The binder covers a mostly helical face of its target, a DUF1048 domain-containing protein from Bacillota, where acidic side chains lie among nonpolar ones. The binder itself is a miniprotein of 67 residues. All structures and outcomes here are computed, with effects on binding judged from models of the complex rather than measured.

Target sequence: MFKWYKKYREEKRDYKLYKKRIAALPEDYKTAMKAIETYLWNFAKGAGMFEILKNVLEMFENAAADNLELKAVIGDDLAEFADNLLNEYPEETWMDKQRTKLRDSIK

Starting binder, the first running best: PPVEEMSLEELKREAIRLIRLQAPELNPEEVFEFALRSSPKEAYEKLQKKGLSGPTVHILIRVKRMN

Predicted structure:
Amino acid sequence: MFKWYKKYREEKRDYKLYKKRIAALPEDYKTAMKAIETYLWNFAKGAGMFEILKNVLEMFENAAADNLELKAVIGDDLAEFADNLLNEYPEETWMDKQRTKLRDSIK
Amino acid sequence: PPVEEMSLEELKREAIRLIRLQAPELNPEEVFEFALRSSPKEAYEKLQKKGLSGPTVHILIRVKRMN
Repeated sequence: MFKWYKKYREEKRDYKLYKKRIAALPEDYKTAMKAIETYLWNFAKGAGMFEILKNVLEMFENAAADNLELKAVIGDDLAEFADNLLNEYPEETWMDKQRTKLRDSIK
Repeated sequence: PPVEEMSLEELKREAIRLIRLQAPELNPEEVFEFALRSSPKEAYEKLQKKGLSGPTVHILIRVKRMN
């Protein structure tokens, strides 16, 4: 009981911190982060997608601190960048299910 | 766990997994050595051209900084 309540409070604190960290990004990084967030949640199988998003956030924070241009980090195609994230962690996505449906659509 | 919470050994293991997934022709040890000698800008620029994603390069930079 105490461990469940402690875990719940930690998760809520993590989410509040995550939103605060996004708000502190430079505008171009912030715009990309919000777009990636919206896109990735469409594919989320469960809560593990939040870990992927926290990794992107930390990467953007470090890149901004190193004075890197957003395009240097994500490349020229934001959609390709986001799709690569899905491919790096397929267990957190419905991607395999959708690919199976596609393969099965022709004989 | 989140990358910022990973140990050096966990980061190296994850980097090897991603290198093998994204650019299987590359030798992970050679990639680690290149990242060690490169600025963050060089690492993103040159390793992405070899097929490594931005998140993979980020992990490599983090491994470099923990050494």

## Aspartate at 55

Would changing proline 55 to aspartate alter the binder's hold on the target? Yes, predicted binding is far weaker. Pro55, in the binder's fourth helix, rests against the target's Met59, Phe81 and Leu85, whereas the variant finds no reliable pose. Burying a charge among these nonpolar side chains is probably costly.

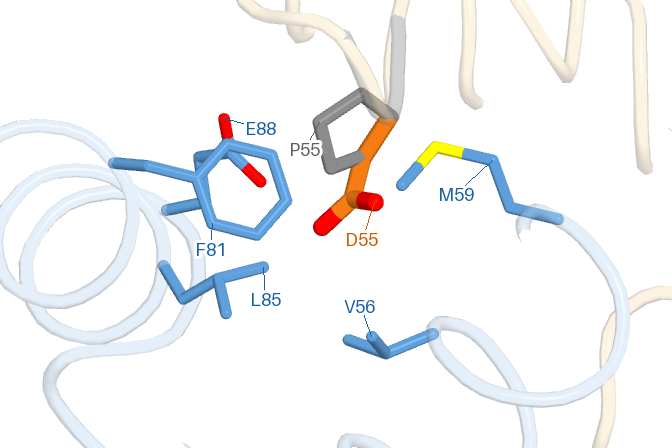
Proline 55 to aspartate, overlaid on the earlier pose near the target's Met59, Phe81 and Leu85, with the old side chain gray, the new one orange and target residues blue. Each close-up shows one of several predicted models, with close polar atoms joined by dashes; only those that persist from model to model count as bonds in the text.

## Tyrosine at 56

Would you expect threonine 56 to tyrosine to help the binder engage? No, it should hinder engagement greatly. The binder's Thr56 only grazes the target's Glu88, yet with tyrosine the model cannot settle on a complex. There may be too little room for a ring.

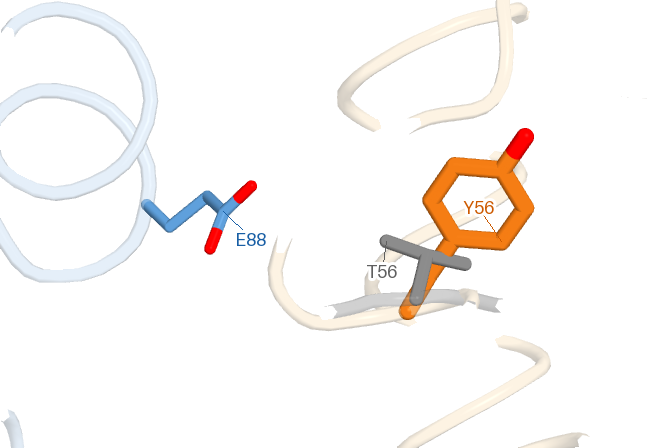
Threonine 56 to tyrosine, overlaid on the earlier pose beside the target's Glu88.

## Lysine at 62

What is your verdict on arginine 62 to lysine: help, hindrance or neither? A large predicted help, making this the running best. In the fourth helix, lysine keeps arginine's salt bridge to the target's Glu58 and also packs against that residue, while binder Pro55 loses touch with target Leu85. These small shifts hardly explain so large a gain.

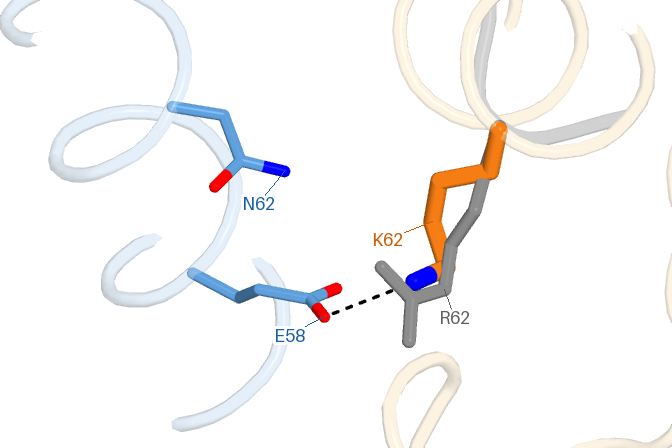
Arginine 62 to lysine, with the target's Glu58 and Asn62.

## Methionine at 1

True or false: the proline 1 to methionine variant binds less tightly than the running best? False; predicted binding is roughly equal. Either residue at this tip of the binder merely brushes the target's Glu51, so proline stays.

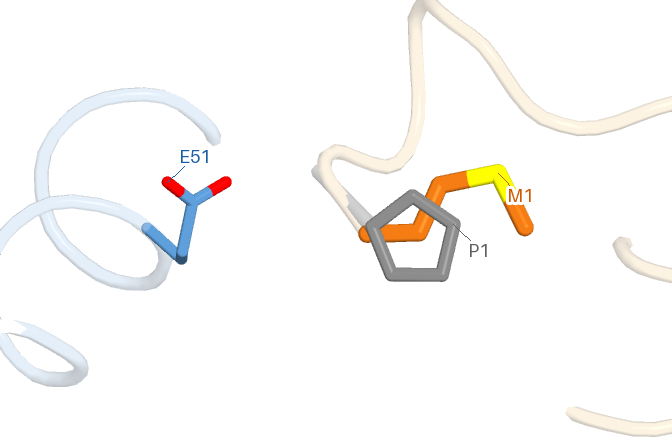
Proline 1 to methionine, near the target's Glu51.

## Positions 17, 18 and 21

Can a variant with arginine 17 to methionine, leucine 18 to proline and leucine 21 to lysine out-bind the running best? No, it is predicted to fall far short. In the binder's first helix, Arg17 hydrogen-bonds to the backbone of target Glu88, Leu18 packs against that glutamate, and Leu21 skims it. None of the replacements holds a contact, and the binder's opening loop loses its links to target Asn55 and Arg21. Proline may disrupt the helix, but its share cannot be separated.

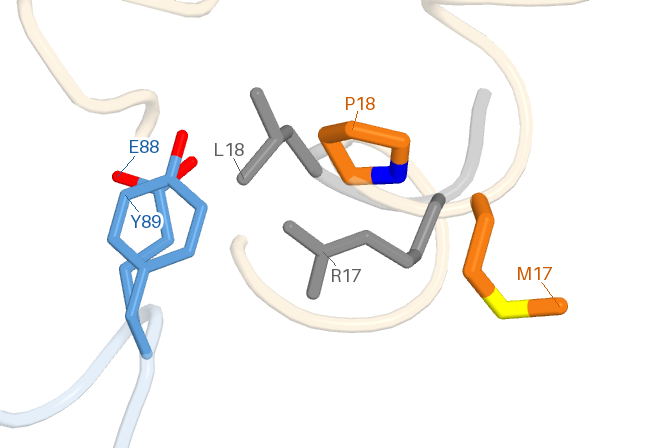
Arginine 17 to methionine and leucine 18 to proline, with the target's Glu88 and Tyr89.

## Aspartate at 3

Were the binder to carry valine 3 to aspartate, how would it fare? Likely far worse than the running best. Val3, in the opening loop, lies against the target's Asn55 and makes a backbone hydrogen bond to it. Aspartate keeps neither contact, perhaps because a charged group favors water over this seat.

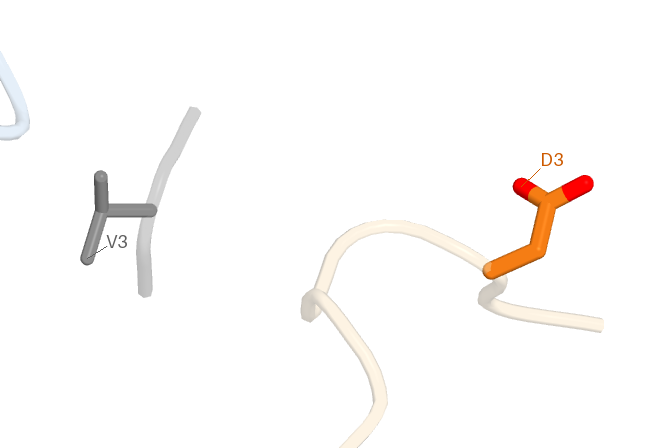
Valine 3 to aspartate, with the old binder overlaid on the new pose and no target residue near enough to draw.

## Serine at 2

Would proline 2 to serine make any difference to binding? Yes, it is predicted to be stronger, and this variant becomes the running best. Serine keeps proline's packing against the target's Lys54 and adds a backbone hydrogen bond to target Glu51. Unlike proline, serine has a backbone NH and more freedom to turn, either of which could allow that bond.

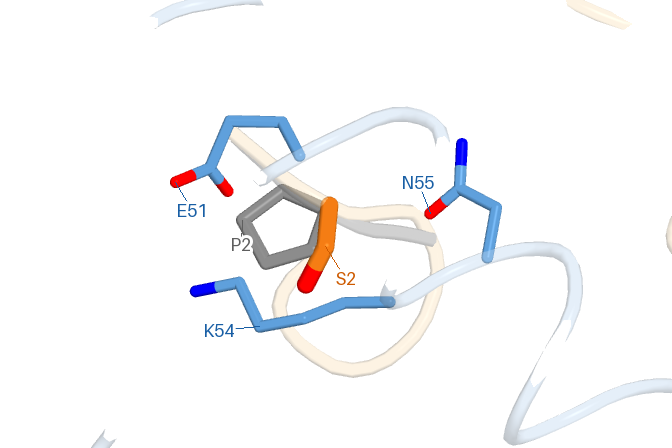
Proline 2 to serine, with the target's Glu51, Lys54 and Asn55.

## Positions 5, 40 and 41

Should glutamate 5 to asparagine, proline 40 to methionine and lysine 41 to arginine together help engagement? No, they are expected to hinder it badly. Asn5 sheds a like-charge encounter with target Glu51. In the third helix, Met40 extends proline's contact with target Asp66 to Asn62 and Leu68, and Arg41 adds a salt bridge to target Glu69. But binder Ser2 and His58 lose packing against target Lys54 and Asn62, respectively. Local gains may thus unsettle the wider fit.

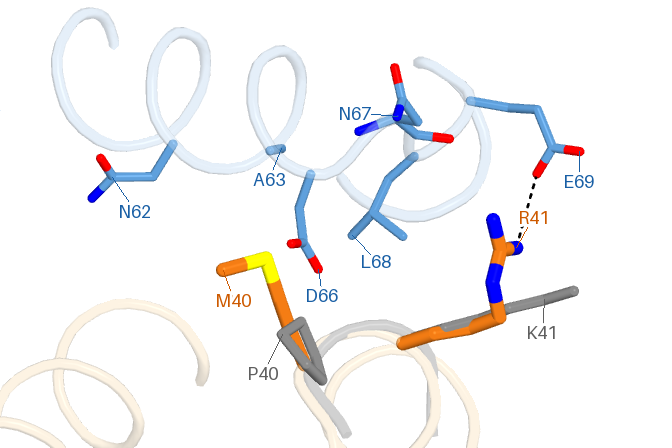
Proline 40 to methionine and lysine 41 to arginine, with the target's Asn62, Asp66, Leu68 and Glu69.

## Lysine at 56

Is threonine 56 to lysine a help, a hindrance or neither? A severe hindrance in the prediction. A positive charge near the target's Glu88 looks attractive, but no dependable pose emerges. Since tyrosine does the same, this position may need a compact side chain.

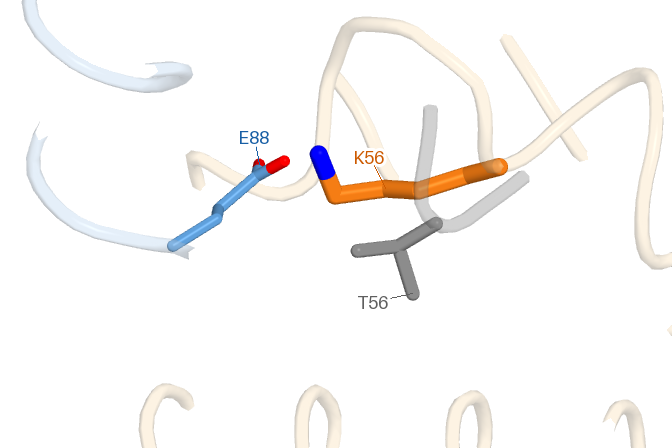
Threonine 56 to lysine, overlaid on the earlier pose near the target's Glu88.

## Positions 4, 21 and 41

True or false: glutamate 4 to histidine, leucine 21 to phenylalanine and lysine 41 to tyrosine together loosen binding? True, the modelled binding is much weaker. His4 trades a salt bridge with target Arg21 for a hydrogen bond to target Glu58. Phe21 now leans on target Asn87, and Tyr41 meets target Leu68 as lysine does. The lost bridge is a plausible cause, though it is not tested alone.

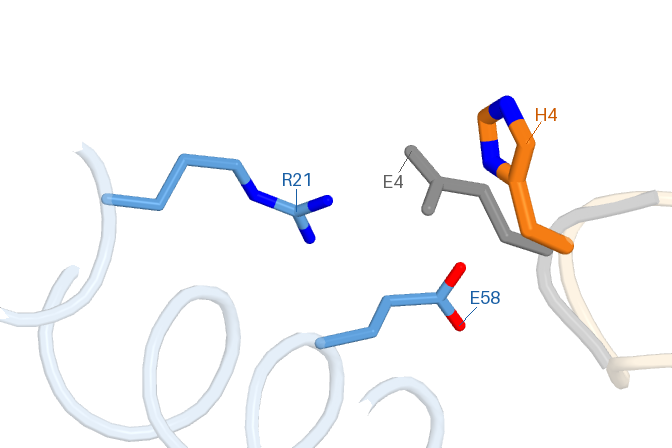
Glutamate 4 to histidine, with the target's Arg21 and Glu58.

## Histidine at 5

Can the glutamate 5 to histidine variant out-bind the running best? No, it falls short in the prediction. The binder's Glu5 sits near the like-charged Glu51 of the target, while histidine makes no lasting contact. Removing a repulsion would seem useful, so the contacts leave this loss unexplained.

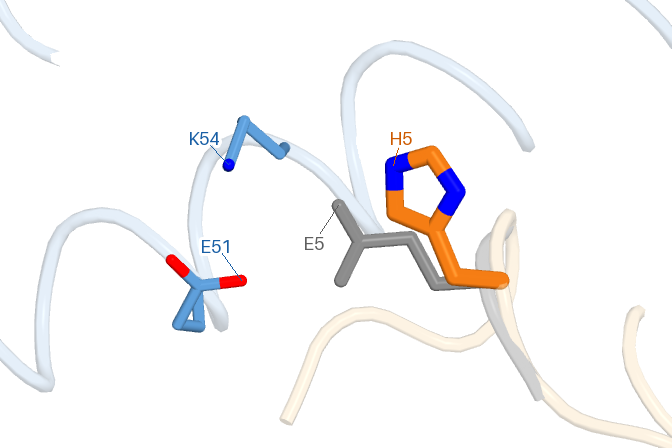
Glutamate 5 to histidine, with the target's Glu51 and Lys54.

## Positions 22, 55 and 58

How would the binder fare with glutamine 22 to lysine, proline 55 to isoleucine and histidine 58 to glutamine? Likely worse than the running best. Lys22 shifts its hydrogen bond from target Glu88 to Asn84. Ile55 gains target Asn55 and Val56 but leaves Phe81. Gln58 still hydrogen-bonds to target Glu58, yet loses histidine's packing against it and Asn62. Any of the three could be responsible.

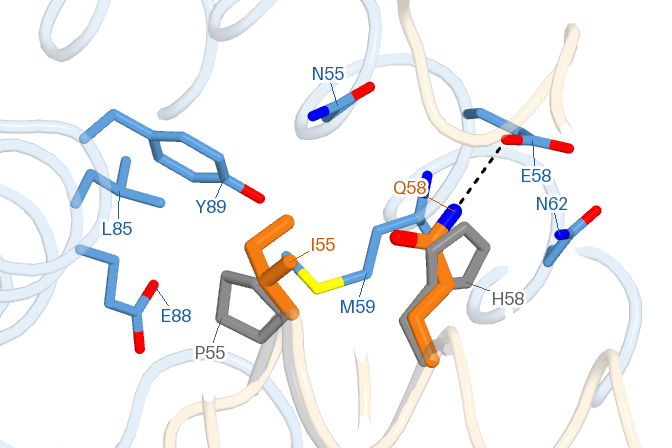
Proline 55 to isoleucine and histidine 58 to glutamine, with the target's Asn55, Glu58, Met59, Asn62 and Leu85.

## Aspartate at 22

Would glutamine 22 to aspartate change how the binder holds on? Yes, predicted binding weakens. Gln22, in the first helix, hydrogen-bonds to the target's Glu88. Aspartate puts a negative charge there instead, probably turning attraction into repulsion.

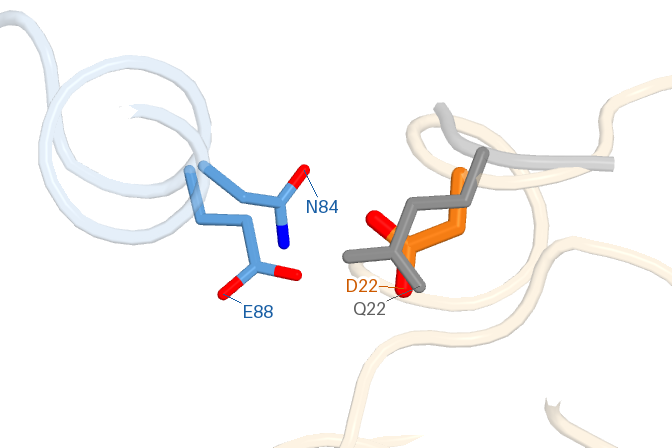
Glutamine 22 to aspartate, with the target's Asn84 and Glu88.

## Positions 1, 48 and 55

Would you expect proline 1 to methionine, glutamine 48 to arginine and proline 55 to phenylalanine to aid engagement? Yes, they should help, and all three enter the running best. Met1 still only brushes target Glu51, and Arg48 keeps glutamine's hydrogen bond to the backbone of target Ala72. Phe55 gives up target Phe81 but spans Asn55, Met59, Leu85, Glu88 and Tyr89, while binder Glu14 gains packing against that tyrosine. The broad nonpolar ring is the likeliest contributor, although no variant isolates it.

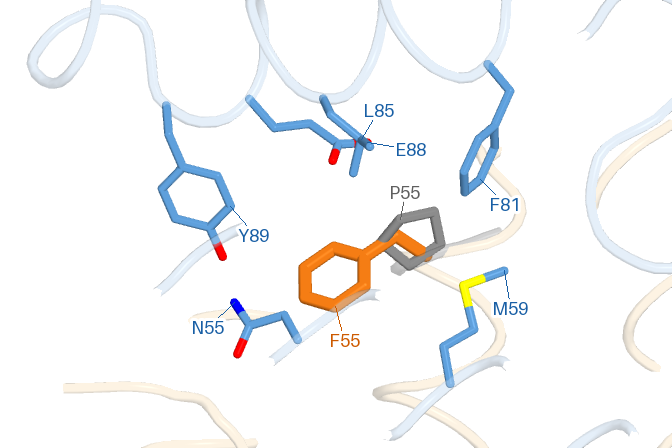
Proline 55 to phenylalanine, with the target's Asn55, Met59, Phe81, Leu85, Glu88 and Tyr89.

## Positions 37, 48 and 62

What is your verdict on arginine 37 to lysine, arginine 48 to glutamine and lysine 62 to arginine? Neither help nor hindrance in the model, so the running best stands. Binder position 37, in the second helix, stays clear of the target, and Gln48 keeps the bond to target Ala72. Arg62 now both bridges to and packs against target Glu58, so lysine's earlier advantage may depend on its surroundings.

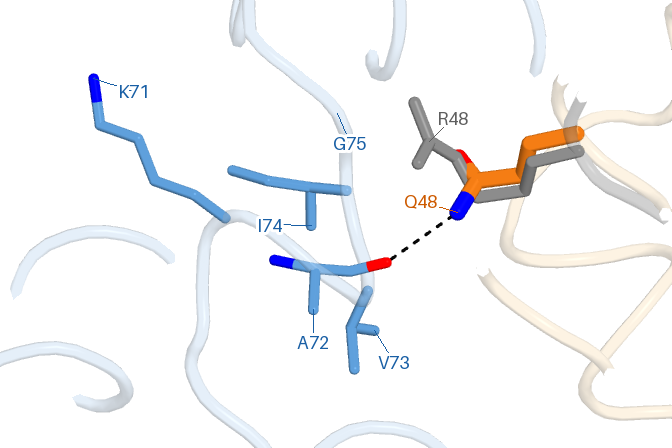
Arginine 48 to glutamine, with the target's stretch from Lys71 to Gly75.

## Positions 2, 44 and 48

True or false: serine 2 to asparagine, tyrosine 44 to tryptophan and arginine 48 to phenylalanine together weaken binding? True, and the predicted drop is large. Asn2 loses serine's backbone bond to target Glu51 and its packing on Lys54. Trp44 covers target Leu68 and Val73 as tyrosine does. Phe48 lies along target Val73 to Gly75 but cannot hydrogen-bond to Ala72. The two lost bonds may outweigh the added packing.

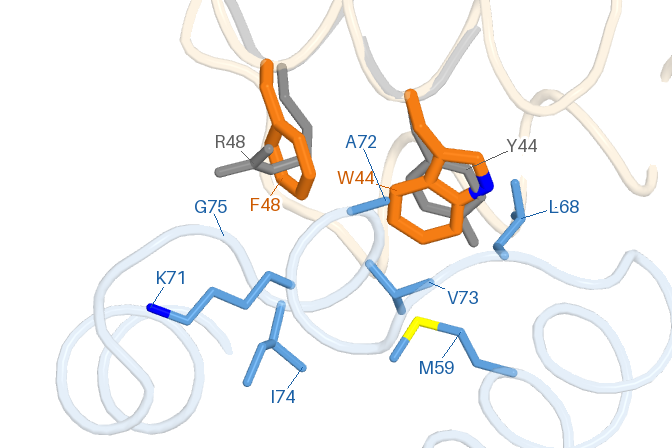
Arginine 48 to phenylalanine and tyrosine 44 to tryptophan, with the target's Leu68 and Ala72 to Gly75.

## Glutamate at 41

Can the lysine 41 to glutamate variant out-bind the running best? No, the prediction is a tie, and lysine stays. Both side chains rest on the target's Leu68, suggesting that their carbon stems matter more than their charges.

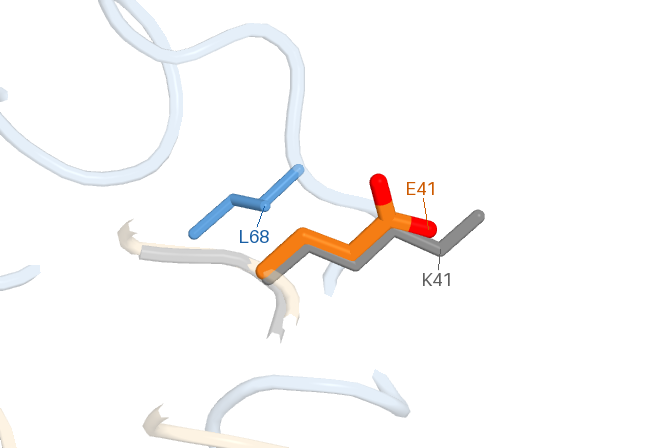
Lysine 41 to glutamate, beside the target's Leu68.

## Asparagine at 22

Were the binder to carry glutamine 22 to asparagine, how would it compare? Likely on par with the running best, which keeps glutamine. The shorter amide still hydrogen-bonds to target Glu88. Asparagine is about the size of aspartate, so the earlier loss here probably reflects charge rather than length.

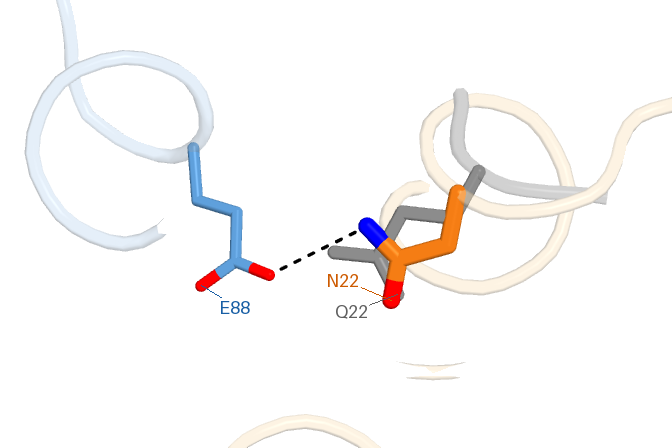
Glutamine 22 to asparagine, with the target's Glu88.

## Arginine at 3

Would valine 3 to arginine leave binding any different? Yes, it is predicted to be weaker. Arginine loses both of valine's contacts with target Asn55, and the binder's neighboring Ser2 and Glu4 lose their bonds to target Glu51 and Arg21. With either charge disfavored here, compact, nonpolar valine appears to seat the loop.

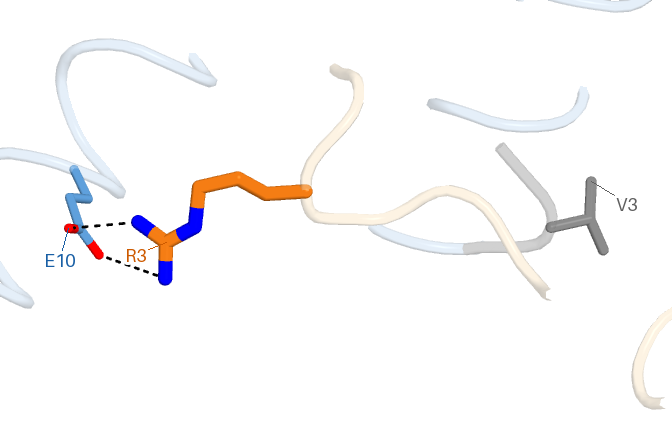
Valine 3 to arginine, with the old binder overlaid on the new pose and the target's Glu10 drawn.

## The design and its target

The best design overall carries Met1, Ser2, Arg48, Phe55 and Lys62. Its interface is modelled with confidence, and its predicted binding is far better than that of the starting binder.

Final sequence: MSVEEMSLEELKREAIRLIRLQAPELNPEEVFEFALRSSPKEAYEKLRKKGLSGFTVHILIKVKRMN

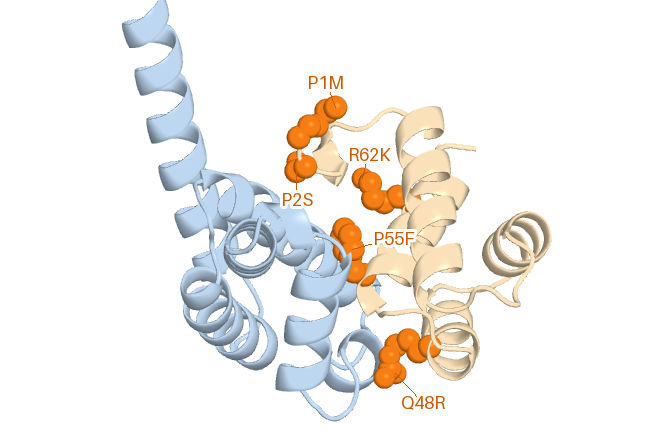
The final complex, with the target pale blue, the binder pale orange and the side chains that differ from the start as orange spheres.

The predictions favor a nonpolar residue at binder position 55, with phenylalanine in the best design, over the target's Met59 and Leu85. Around it, binder His58 and a positive residue at 62 engage target Glu58, and binder Arg65 pairs with target Asp66. The target's Glu88 is met by binder Arg17, Leu18, Ser53 and a neutral amide at 22. In the opening loop, the models favor Ser2, Val3 and Glu4, which hold the target's Glu51, Asn55 and Arg21. In the third helix, Tyr44 covers target Leu68 and Val73, and a hydrogen-bond donor at 48 reaches the backbone of target Ala72.

Binder positions 1 and 41 appear more forgiving. The predictions argue against aspartate at 22 or 55, either charge at 3, histidine at 5, and long or bulky side chains at 56.